Side-chain edits to a nanobody against a molybdenum metabolism regulator

The target is a molybdenum metabolism regulator from Bacillaceae.

Target sequence, possibly a single domain: MNKQQFWQLIEQSNKQEEPIEWLTETLAQKEVAEIVDLEYYFQTFQQESYQSRLWAAAYLLMDGCSDDTFDYFCGWLIIQGEETFHKVLESPEYLAAYITEENLGEEGYPQNEELLTAGFDACTLKKTGDIK

Starting nanobody, numbered sequentially rather than by an antibody scheme: QVQLVETGGGLVQPGGSLKLSCAASGSISDFKAVGWYRQAPGKQRELVATMNTNGFIMSEDSVKGRFTISRDNAKNTVYLQMNSLKPEDTAVYYCNAIDTDYGFEDYWGQGTQVTVSS

Computed backbone of the complex, before any changes:
């Protein structure tokens, strides 16, 4: 899996009713090396998001921010897709025009914890045929 | 509050090696990320390599396979092993640490000069 294929897979997941569940099941059908490549690109983009301006934006949007909820915010940002991800990294104020009730999580926060474990869950599903 | 001090820079011939050290005044195991950046004359500061708390390493493509970031938590020190040095690697090298325990803290050292010239 290369960088372009990573973003294409992310964009396909956004068309699903349950994006992360679909992503996990789809990854479980791929070779382990491709799952490892997805984890590599996910962590690469998550680390690129470690900027004070993105922390400030997360803090404002979530009424506070911790180590863990910042990583969940970065996961939410990545799942929005390549264009949105790069626009926000370049100019975090883009979030003010981008955010709607429809693109937030169930609790009304821009957080996605499930993406952080999608590669591990896919490997588990591949070996057992069971995901909790 | 955290101070970072780089050492190990100097003059080296092309193809040579250097090992940079970054001593932190606090525990580096608590940092969300540690890393190295560089700035050549007249250019913007650019990423060289970073390492997160899980040991995941992100490196710039131009240094992959030549530069290796590592750390020693007991000594509170981050390292950059630079091999197969090229004139294009000439820059001031900066240590960086990110701490998110009490808000977002972005710490920088004063830098160490690396010059690759025959």
């Amino acid at each position: 899996m290369n960088k372009q294929q990573f973003w294409q897979l992310i964009e396909q997941s956004n068309k699903q009713e349950e994006p992360i569940e679909w992503l996990t099941e789809t990854l479980a059908q791929k070779e382990v090396a491709e799952i490892v490549d997805l984890e590599y690109y996910f962590q690469t983009f998550q680390q690129e998001s470690y900027q004070s301006r993105l922390w400030a934006a997360a803090y404002l949007l979530m009424d506070g921010c911790s180590d863990d909820t910042f990583d969940y915010f970065c996961g939410w940002l990545i799942i929005q897709g390549e264009e949105t991800f790069h626009k926000v990294l370049e100019s975090p104020e883009y979030l003010a025009a981008y955010i709607t009730e429809e693109n937030l999580g169930e609790e009304g926060y821009p957080q996605n914890e499930e993406l952080l474990t999608a590669g591990f869950d896919a490997c588990t599903l591949k070996k057992t045929g069971d995901i909790k | 509050q955290v101070q970072l001090v780089e050492t190990g820079g100097g003059l080296v011939q092309p193809g040579g090696s250097l090992k940079l050290s970054c001593a932190a005044s606090g525990s580096i195991s608590d940092f969300k990320a540690v890393g190295w950046y560089r700035q050549a004359p007249g250019k913007q500061r650019e990423l060289v390599a970073t390492m997160n708390t899980n040991g995941f390493i992100m490196s710039e493509d131009s240094v992959k396979g030549r530069f290796t970031i590592s750390r020693d938590n007991a000594k509170n020190t981050v390292y950059l092993q630079m091999n197969s040095l090229k004139p294009e690697d000439t820059a001031v090298y900066y240590c960086n640490a990110i701490d998110t325990d009490y808000g977002f803290e972005d710490y920088w050292g004063q830098g160490t000069q690396v010059t690759v010239s025959s």

Every structure and outcome here is computed, not measured.

With p.Asp99Ser, in the binder's CDR3 loop, the variant is predicted to outperform the starting design. Neither aspartate nor serine keeps a steady contact with the target, although the binder's Met58 gains packing against target Gln47. Removing a negative charge may help against an acidic target, but no direct contact at position 99 explains the gain. This variant becomes the running best.

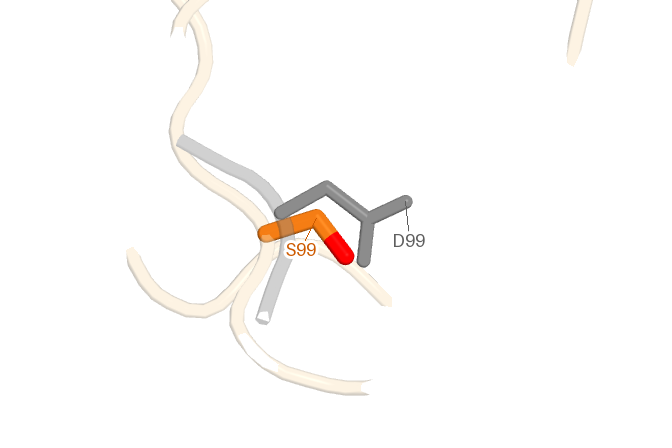
Close-up of p.Asp99Ser, with the old side chain gray and the new one orange; target residues, blue elsewhere, are too distant to be drawn. Each close-up shows one of several predicted models, with close polar atoms joined by dashes; only those that persist from model to model count as bonds in the text.

For p.Thr100Gly, predicted affinity falls sharply. In CDR3, Thr100 rests against target Trp55 and hydrogen bonds to target Asp67, whereas the glycine variant cannot be placed reliably on the target. Glycine has no side chain to offer and makes loops more flexible, and either effect could account for the loss. The threonine stays.

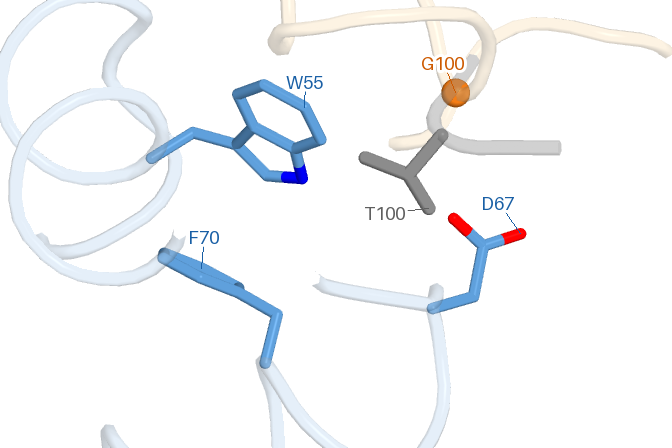
The p.Thr100Gly edit beside target Trp55, Asp67 and Phe70.

The edit p.Thr100Phe leaves modelled binding comparable to that of the running best. Phenylalanine spreads across target Tyr50, Trp55, Asp67 and Phe70 but gives up threonine's hydrogen bond to Asp67. The binder's Lys32 also loses its bond to the Asp67 backbone. Broader packing seems to offset the lost polar contacts, and the edit is not kept.

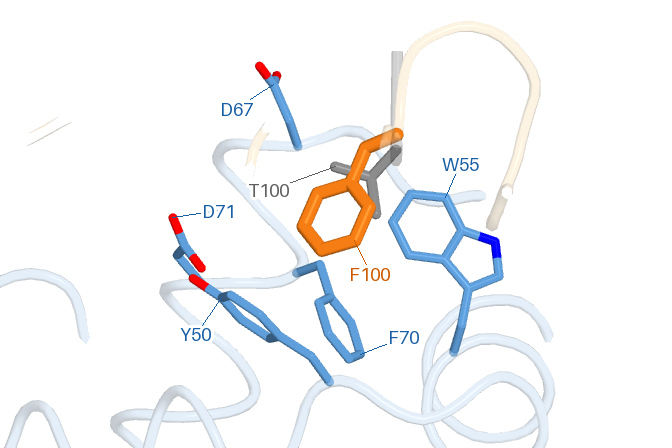
The p.Thr100Phe edit among target Tyr50, Trp55, Asp67, Phe70 and Asp71.

The p.Phe56Leu variant is expected to bind less well than the running best. In CDR2, Phe56 lies along a target helix, covering Tyr40, Gln43, Thr44 and Gln47. Leucine reaches only Gln43, and the binder's Asn52 and Met58 lose their packing against target Gln47 and Glu48, respectively. A broad, flat ring probably covers this surface better than a smaller branched chain, and the edit is dropped.

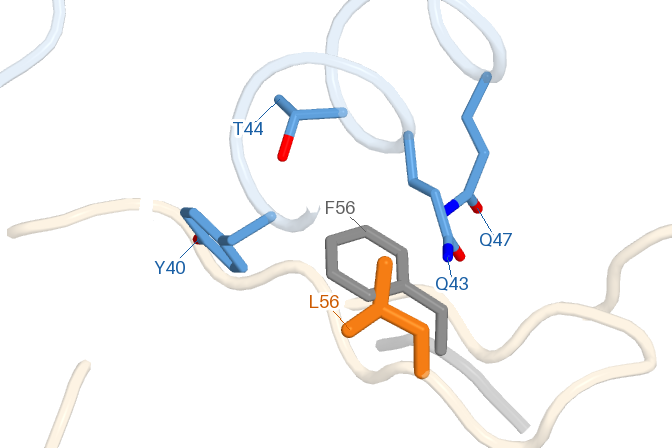
The p.Phe56Leu edit against target Tyr40, Gln43, Thr44 and Gln47.

With p.Phe104Tyr, the binder is predicted to underperform the running best. Phe104, in CDR3, nestles against target Tyr50, Gln51, Ser52 and Trp55, where a loop meets a helix. Tyrosine adds only a hydroxyl, yet the variant has no trustworthy bound structure. The hydroxyl may lack room, or may be buried without a hydrogen-bond partner. Phenylalanine is retained.

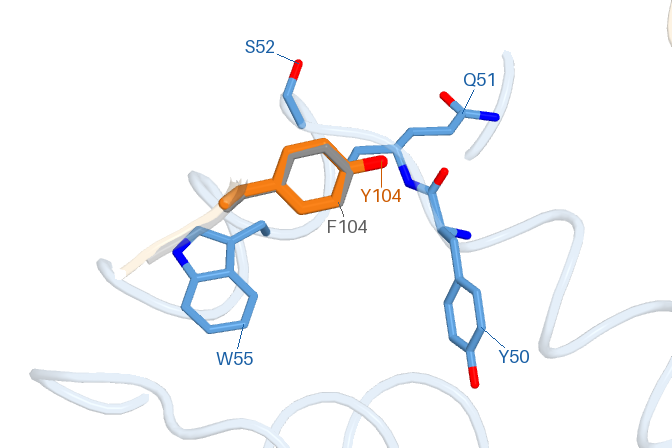
The p.Phe104Tyr edit beside target Tyr50, Gln51, Ser52 and Trp55.

Computed affinity drops steeply with p.Lys32Asn. From CDR1, Lys32 leans on target Tyr50, hydrogen bonds to the backbone of target Asp67 and forms a salt bridge with target Asp71. Lysine suits such a site because it carries a positive charge at the end of a long hydrocarbon stem. Short, neutral asparagine presumably supplies neither the reach nor the charge. The variant finds no convincing placement and is discarded.

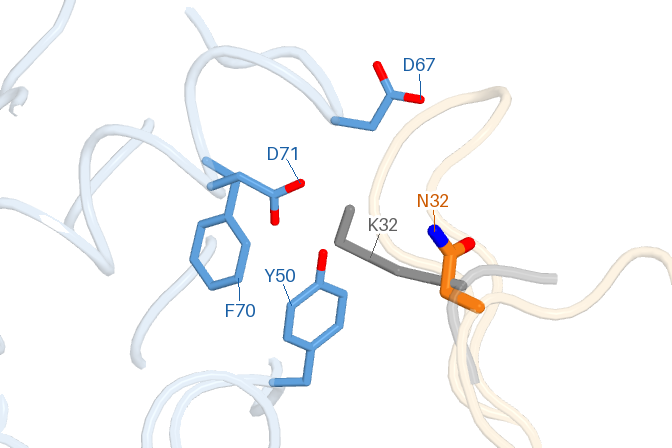
The p.Lys32Asn edit with target Tyr50, Asp67, Phe70 and Asp71.

The effect of p.Phe104Val is a large reduction in modelled binding relative to the running best. No reliable complex emerges, so valine's contacts are unknown. It is hydrophobic like phenylalanine, but probably too short to span the surface formed by target Tyr50, Gln51, Ser52 and Trp55. The running best is unchanged.

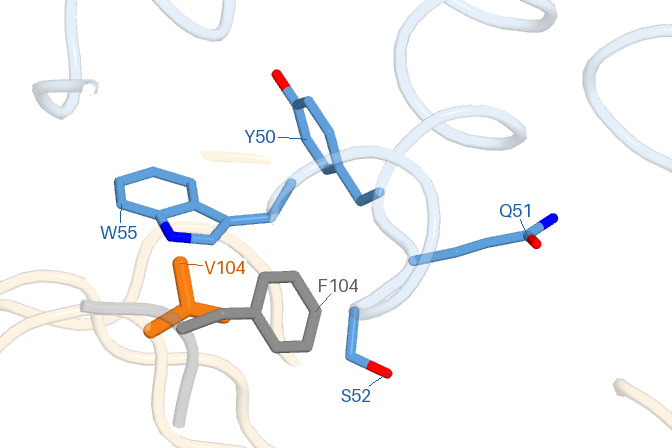
The p.Phe104Val variant laid onto the earlier design's pose, with target Tyr50, Gln51, Ser52 and Trp55.

The p.Phe104Leu variant is expected to be less able to bind than the running best, though the setback is smaller than with valine. Again, its position on the target is uncertain. Leucine restores some bulk, which may soften the loss, but it cannot present a flat aromatic face to the patch around target Tyr50 and Trp55. Phe104 stays.

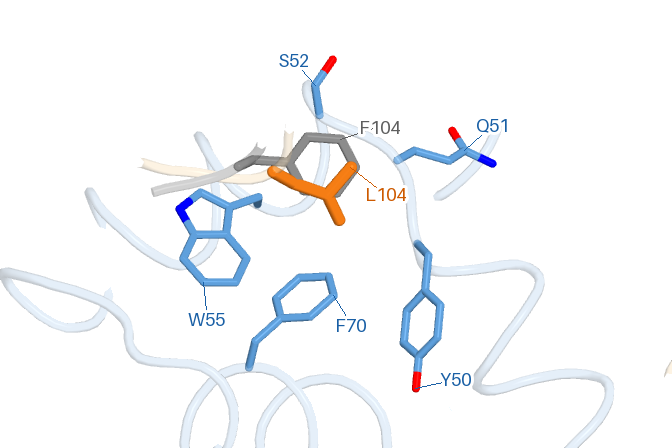
The p.Phe104Leu edit among target Tyr50, Gln51, Ser52, Trp55 and Phe70.

With p.Thr50Ala, the binder is predicted to fall far behind the running best. Its Thr50, in CDR2, hydrogen bonds to target Gln47. Alanine lacks the hydroxyl for such a bond, and the variant settles into no dependable binding arrangement. This suggests that a small polar contact helps position CDR2, although threonine may also support the loop's own shape. The edit is dropped.

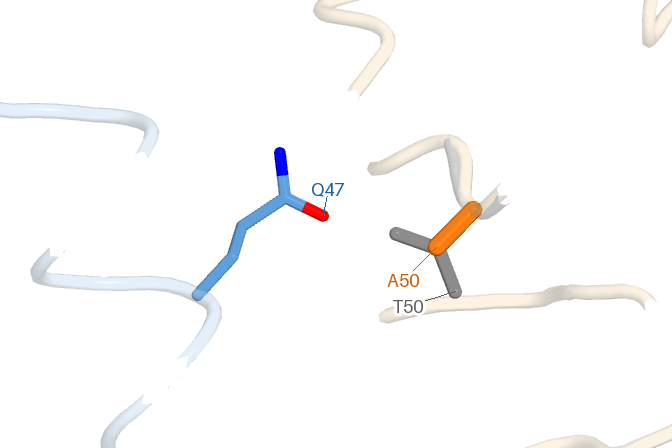
The p.Thr50Ala variant superimposed on the earlier design's pose, with target Gln47.

Predicted affinity goes up with p.Thr53Arg. Thr53, in CDR2, has no lasting contact with the target, whereas arginine reaches target Asp67 and forms a salt bridge. The binder's Asp101 also no longer sits close to that same negative residue. A long, positive side chain appears to suit this acidic spot, and the edit joins p.Asp99Ser in the running best.

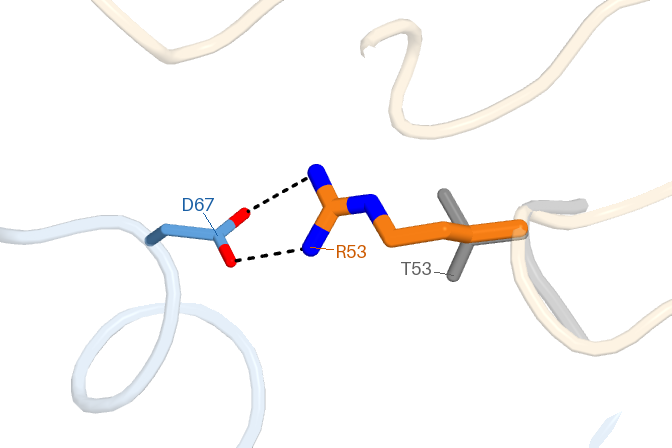
The p.Thr53Arg edit beside target Asp67.

The edit p.Met58Ile has little effect on modelled binding. In the running best, Met58 of CDR2 touches target Thr44 and Glu48. Isoleucine instead touches target Gln43, Thr44 and Gln47, while the binder's Asn52 loses a backbone hydrogen bond to Gln47. This looks like an even trade along the same helix, and methionine is kept.

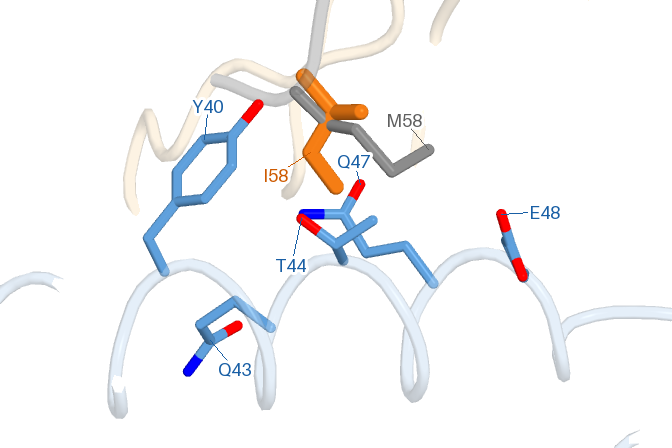
The p.Met58Ile edit with target Tyr40, Gln43, Thr44, Gln47 and Glu48.

The p.Thr100Met variant is expected to bind about as well as the running best. Like phenylalanine at this position, methionine contacts target Tyr50, Trp55, Asp67 and Phe70 but forfeits the hydrogen bond to Asp67. Elsewhere in the binder, Lys32 gains packing against Asp67, Asp101 returns to that like charge, and Asn52 loses its backbone bond to target Gln47. Gains and losses apparently cancel, and Thr100 remains.

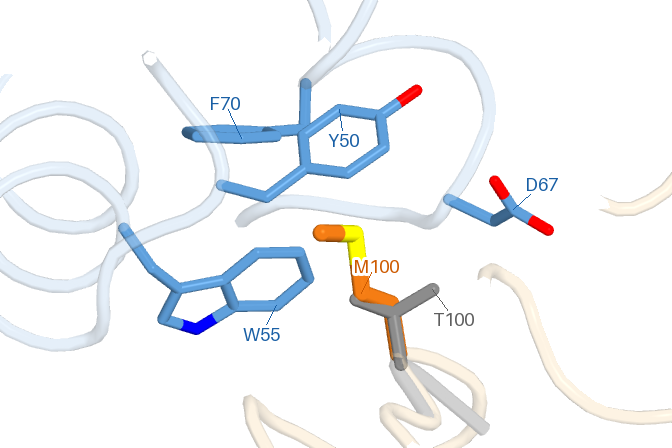
The p.Thr100Met edit among target Tyr50, Trp55, Asp67 and Phe70.

With p.Phe56Tyr, the binder is predicted to outperform the running best. Tyrosine preserves the ring's current packing against target Tyr40 and Gln43, extends it to Glu39, and gains a backbone hydrogen bond to Gln47. The binder's Met51 also gains a backbone bond to Gln47 and its Asn54 bonds to Gln43, although framework Lys64 loses its bond to target Tyr40.

A ring with a polar tip plausibly suits this partly polar helix. Because new bonds also appear at neighbouring residues, the benefit may come from better seating of CDR2 as a whole. The edit is carried forward with p.Asp99Ser and p.Thr53Arg.

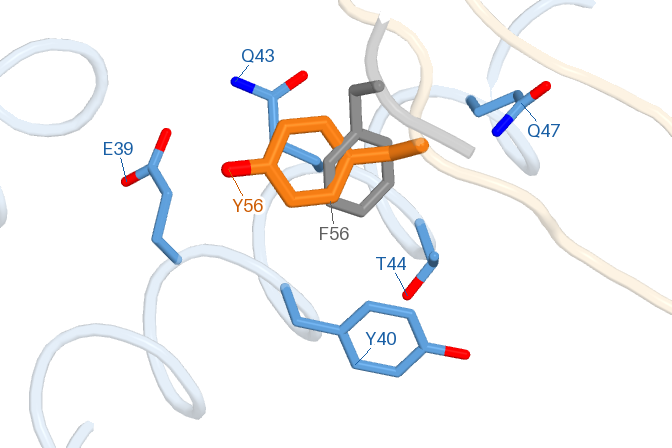
The p.Phe56Tyr edit against target Glu39, Tyr40, Gln43, Thr44 and Gln47.

Computed affinity is essentially flat with p.Met58Leu. The binder's Met58 now touches only target Glu48, and leucine touches both Glu48 and Thr44. Together with the isoleucine result, this suggests that position 58 accepts similarly sized hydrophobic side chains without much regard for shape. The edit is not adopted.

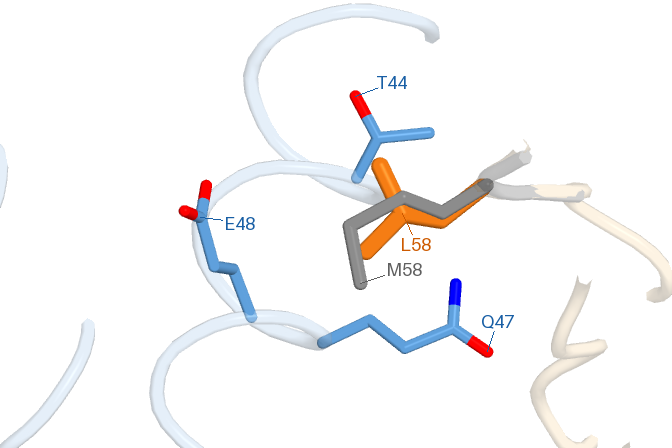
The p.Met58Leu edit beside target Thr44, Gln47 and Glu48.

The edit p.Tyr56Leu reduces modelled binding relative to the running best. Leucine still meets target Tyr40 and Gln43 but no longer reaches Glu39, and the backbone hydrogen bonds linking binder positions 51, 52 and 56 to target Gln47 disappear. Leucine has now fallen short of both aromatic residues, which supports the idea that a ring helps seat this loop. Tyr56 stays.

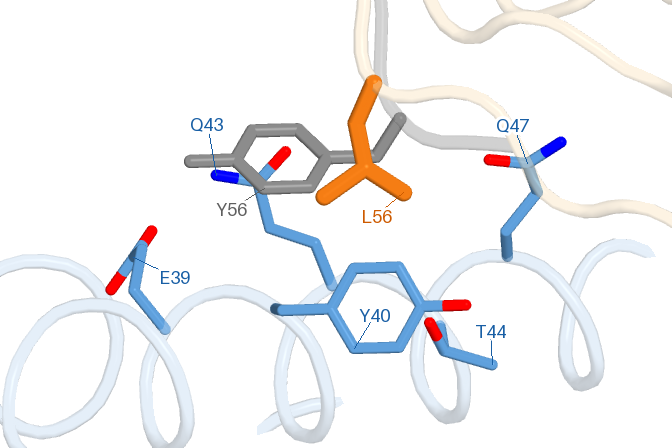
The p.Tyr56Leu edit with target Glu39, Tyr40, Gln43, Thr44 and Gln47.

The p.Tyr56Arg variant is expected to bind far less well than the running best. Arginine forms a salt bridge with target Glu39 and still touches Gln43, but loses the packing against Tyr40. The backbone bonds from binder positions 51, 52 and 56 to target Gln47 are lost, as is the bond from binder Asn54 to Gln43. The salt bridge, even with added packing by the binder's Met58 and Phe104, apparently cannot replace the ring and its surrounding hydrogen bonds. The edit is discarded.

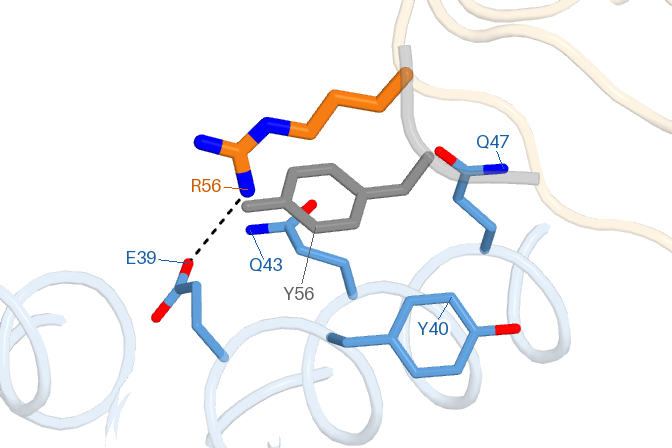
The p.Tyr56Arg edit beside target Glu39, Tyr40, Gln43 and Gln47.

With p.Phe104His, the binder is predicted to underperform the running best by a wide margin. Its bound arrangement is too uncertain to give contacts. Histidine is aromatic but smaller and more polar than phenylalanine, so the patch around target Tyr50 and Trp55 seems to need a nonpolar surface as well as a ring. Phe104 is retained.

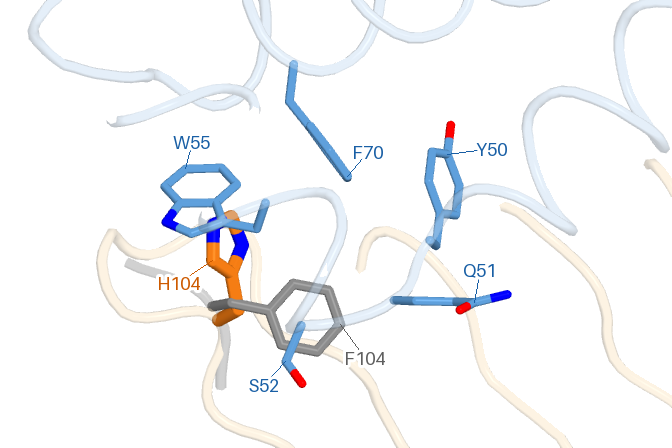
The p.Phe104His variant laid onto the earlier design's pose, with target Tyr50, Gln51, Ser52, Trp55 and Phe70.

Predicted affinity holds about level with p.Ile57Thr. At this CDR2 position, isoleucine and threonine both merely graze target Tyr40 and Thr44, which probably explains why the change in polarity matters so little. The edit is not carried forward.

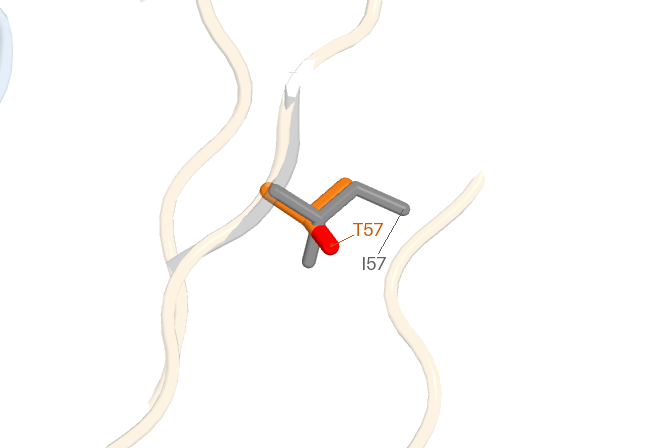
Close-up of p.Ile57Thr, with no target residue near enough to be drawn.

The best design overall combines p.Thr53Arg, p.Phe56Tyr and p.Asp99Ser. It is predicted to bind far better than the starting nanobody, with moderate confidence in the modelled interface.

Final sequence: QVQLVETGGGLVQPGGSLKLSCAASGSISDFKAVGWYRQAPGKQRELVATMNRNGYIMSEDSVKGRFTISRDNAKNTVYLQMNSLKPEDTAVYYCNAISTDYGFEDYWGQGTQVTVSS

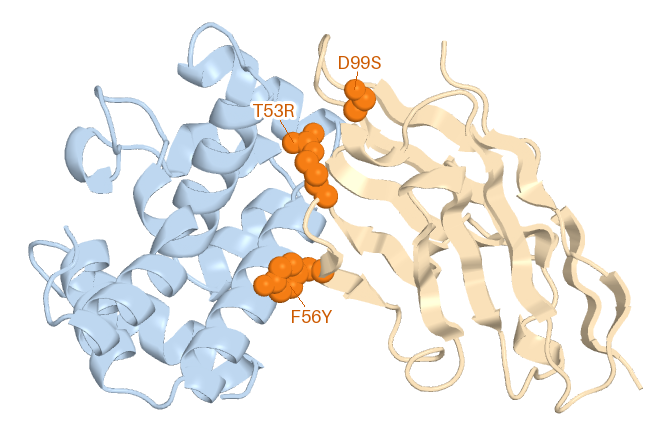
The whole final complex, with the target pale blue, the binder pale orange and the side chains changed by p.Thr53Arg, p.Phe56Tyr and p.Asp99Ser as orange spheres.

The predictions favor positive charge facing the target's Asp67 and Asp71. In the final binder, Lys32 forms salt bridges with both while lying against target Tyr50 and Phe70, and Arg53 also pairs with Asp67. Serine is preferred to aspartate at binder position 99, though no direct contact explains why.

Along the target helix running through Glu39 to Glu48, they favor an aromatic ring at binder position 56, with tyrosine ahead of phenylalanine. Around it, the binder's Thr50, Met51, Asn52 and Asn54 supply hydrogen bonds to target Gln47 or Gln43. At the patch formed by target Tyr50, Gln51, Ser52 and Trp55, they favor phenylalanine at binder position 104 over every alternative tried.

Binder position 100 accepts threonine or a larger hydrophobic residue, and positions 57 and 58 tolerate the replacements tried without gaining from them. The changes to avoid, on these predictions, are glycine at 100, a short neutral residue at 32, loss of the hydroxyl at 50, a smaller or more polar side chain at 104, and loss of the ring at 56, even in exchange for a salt bridge.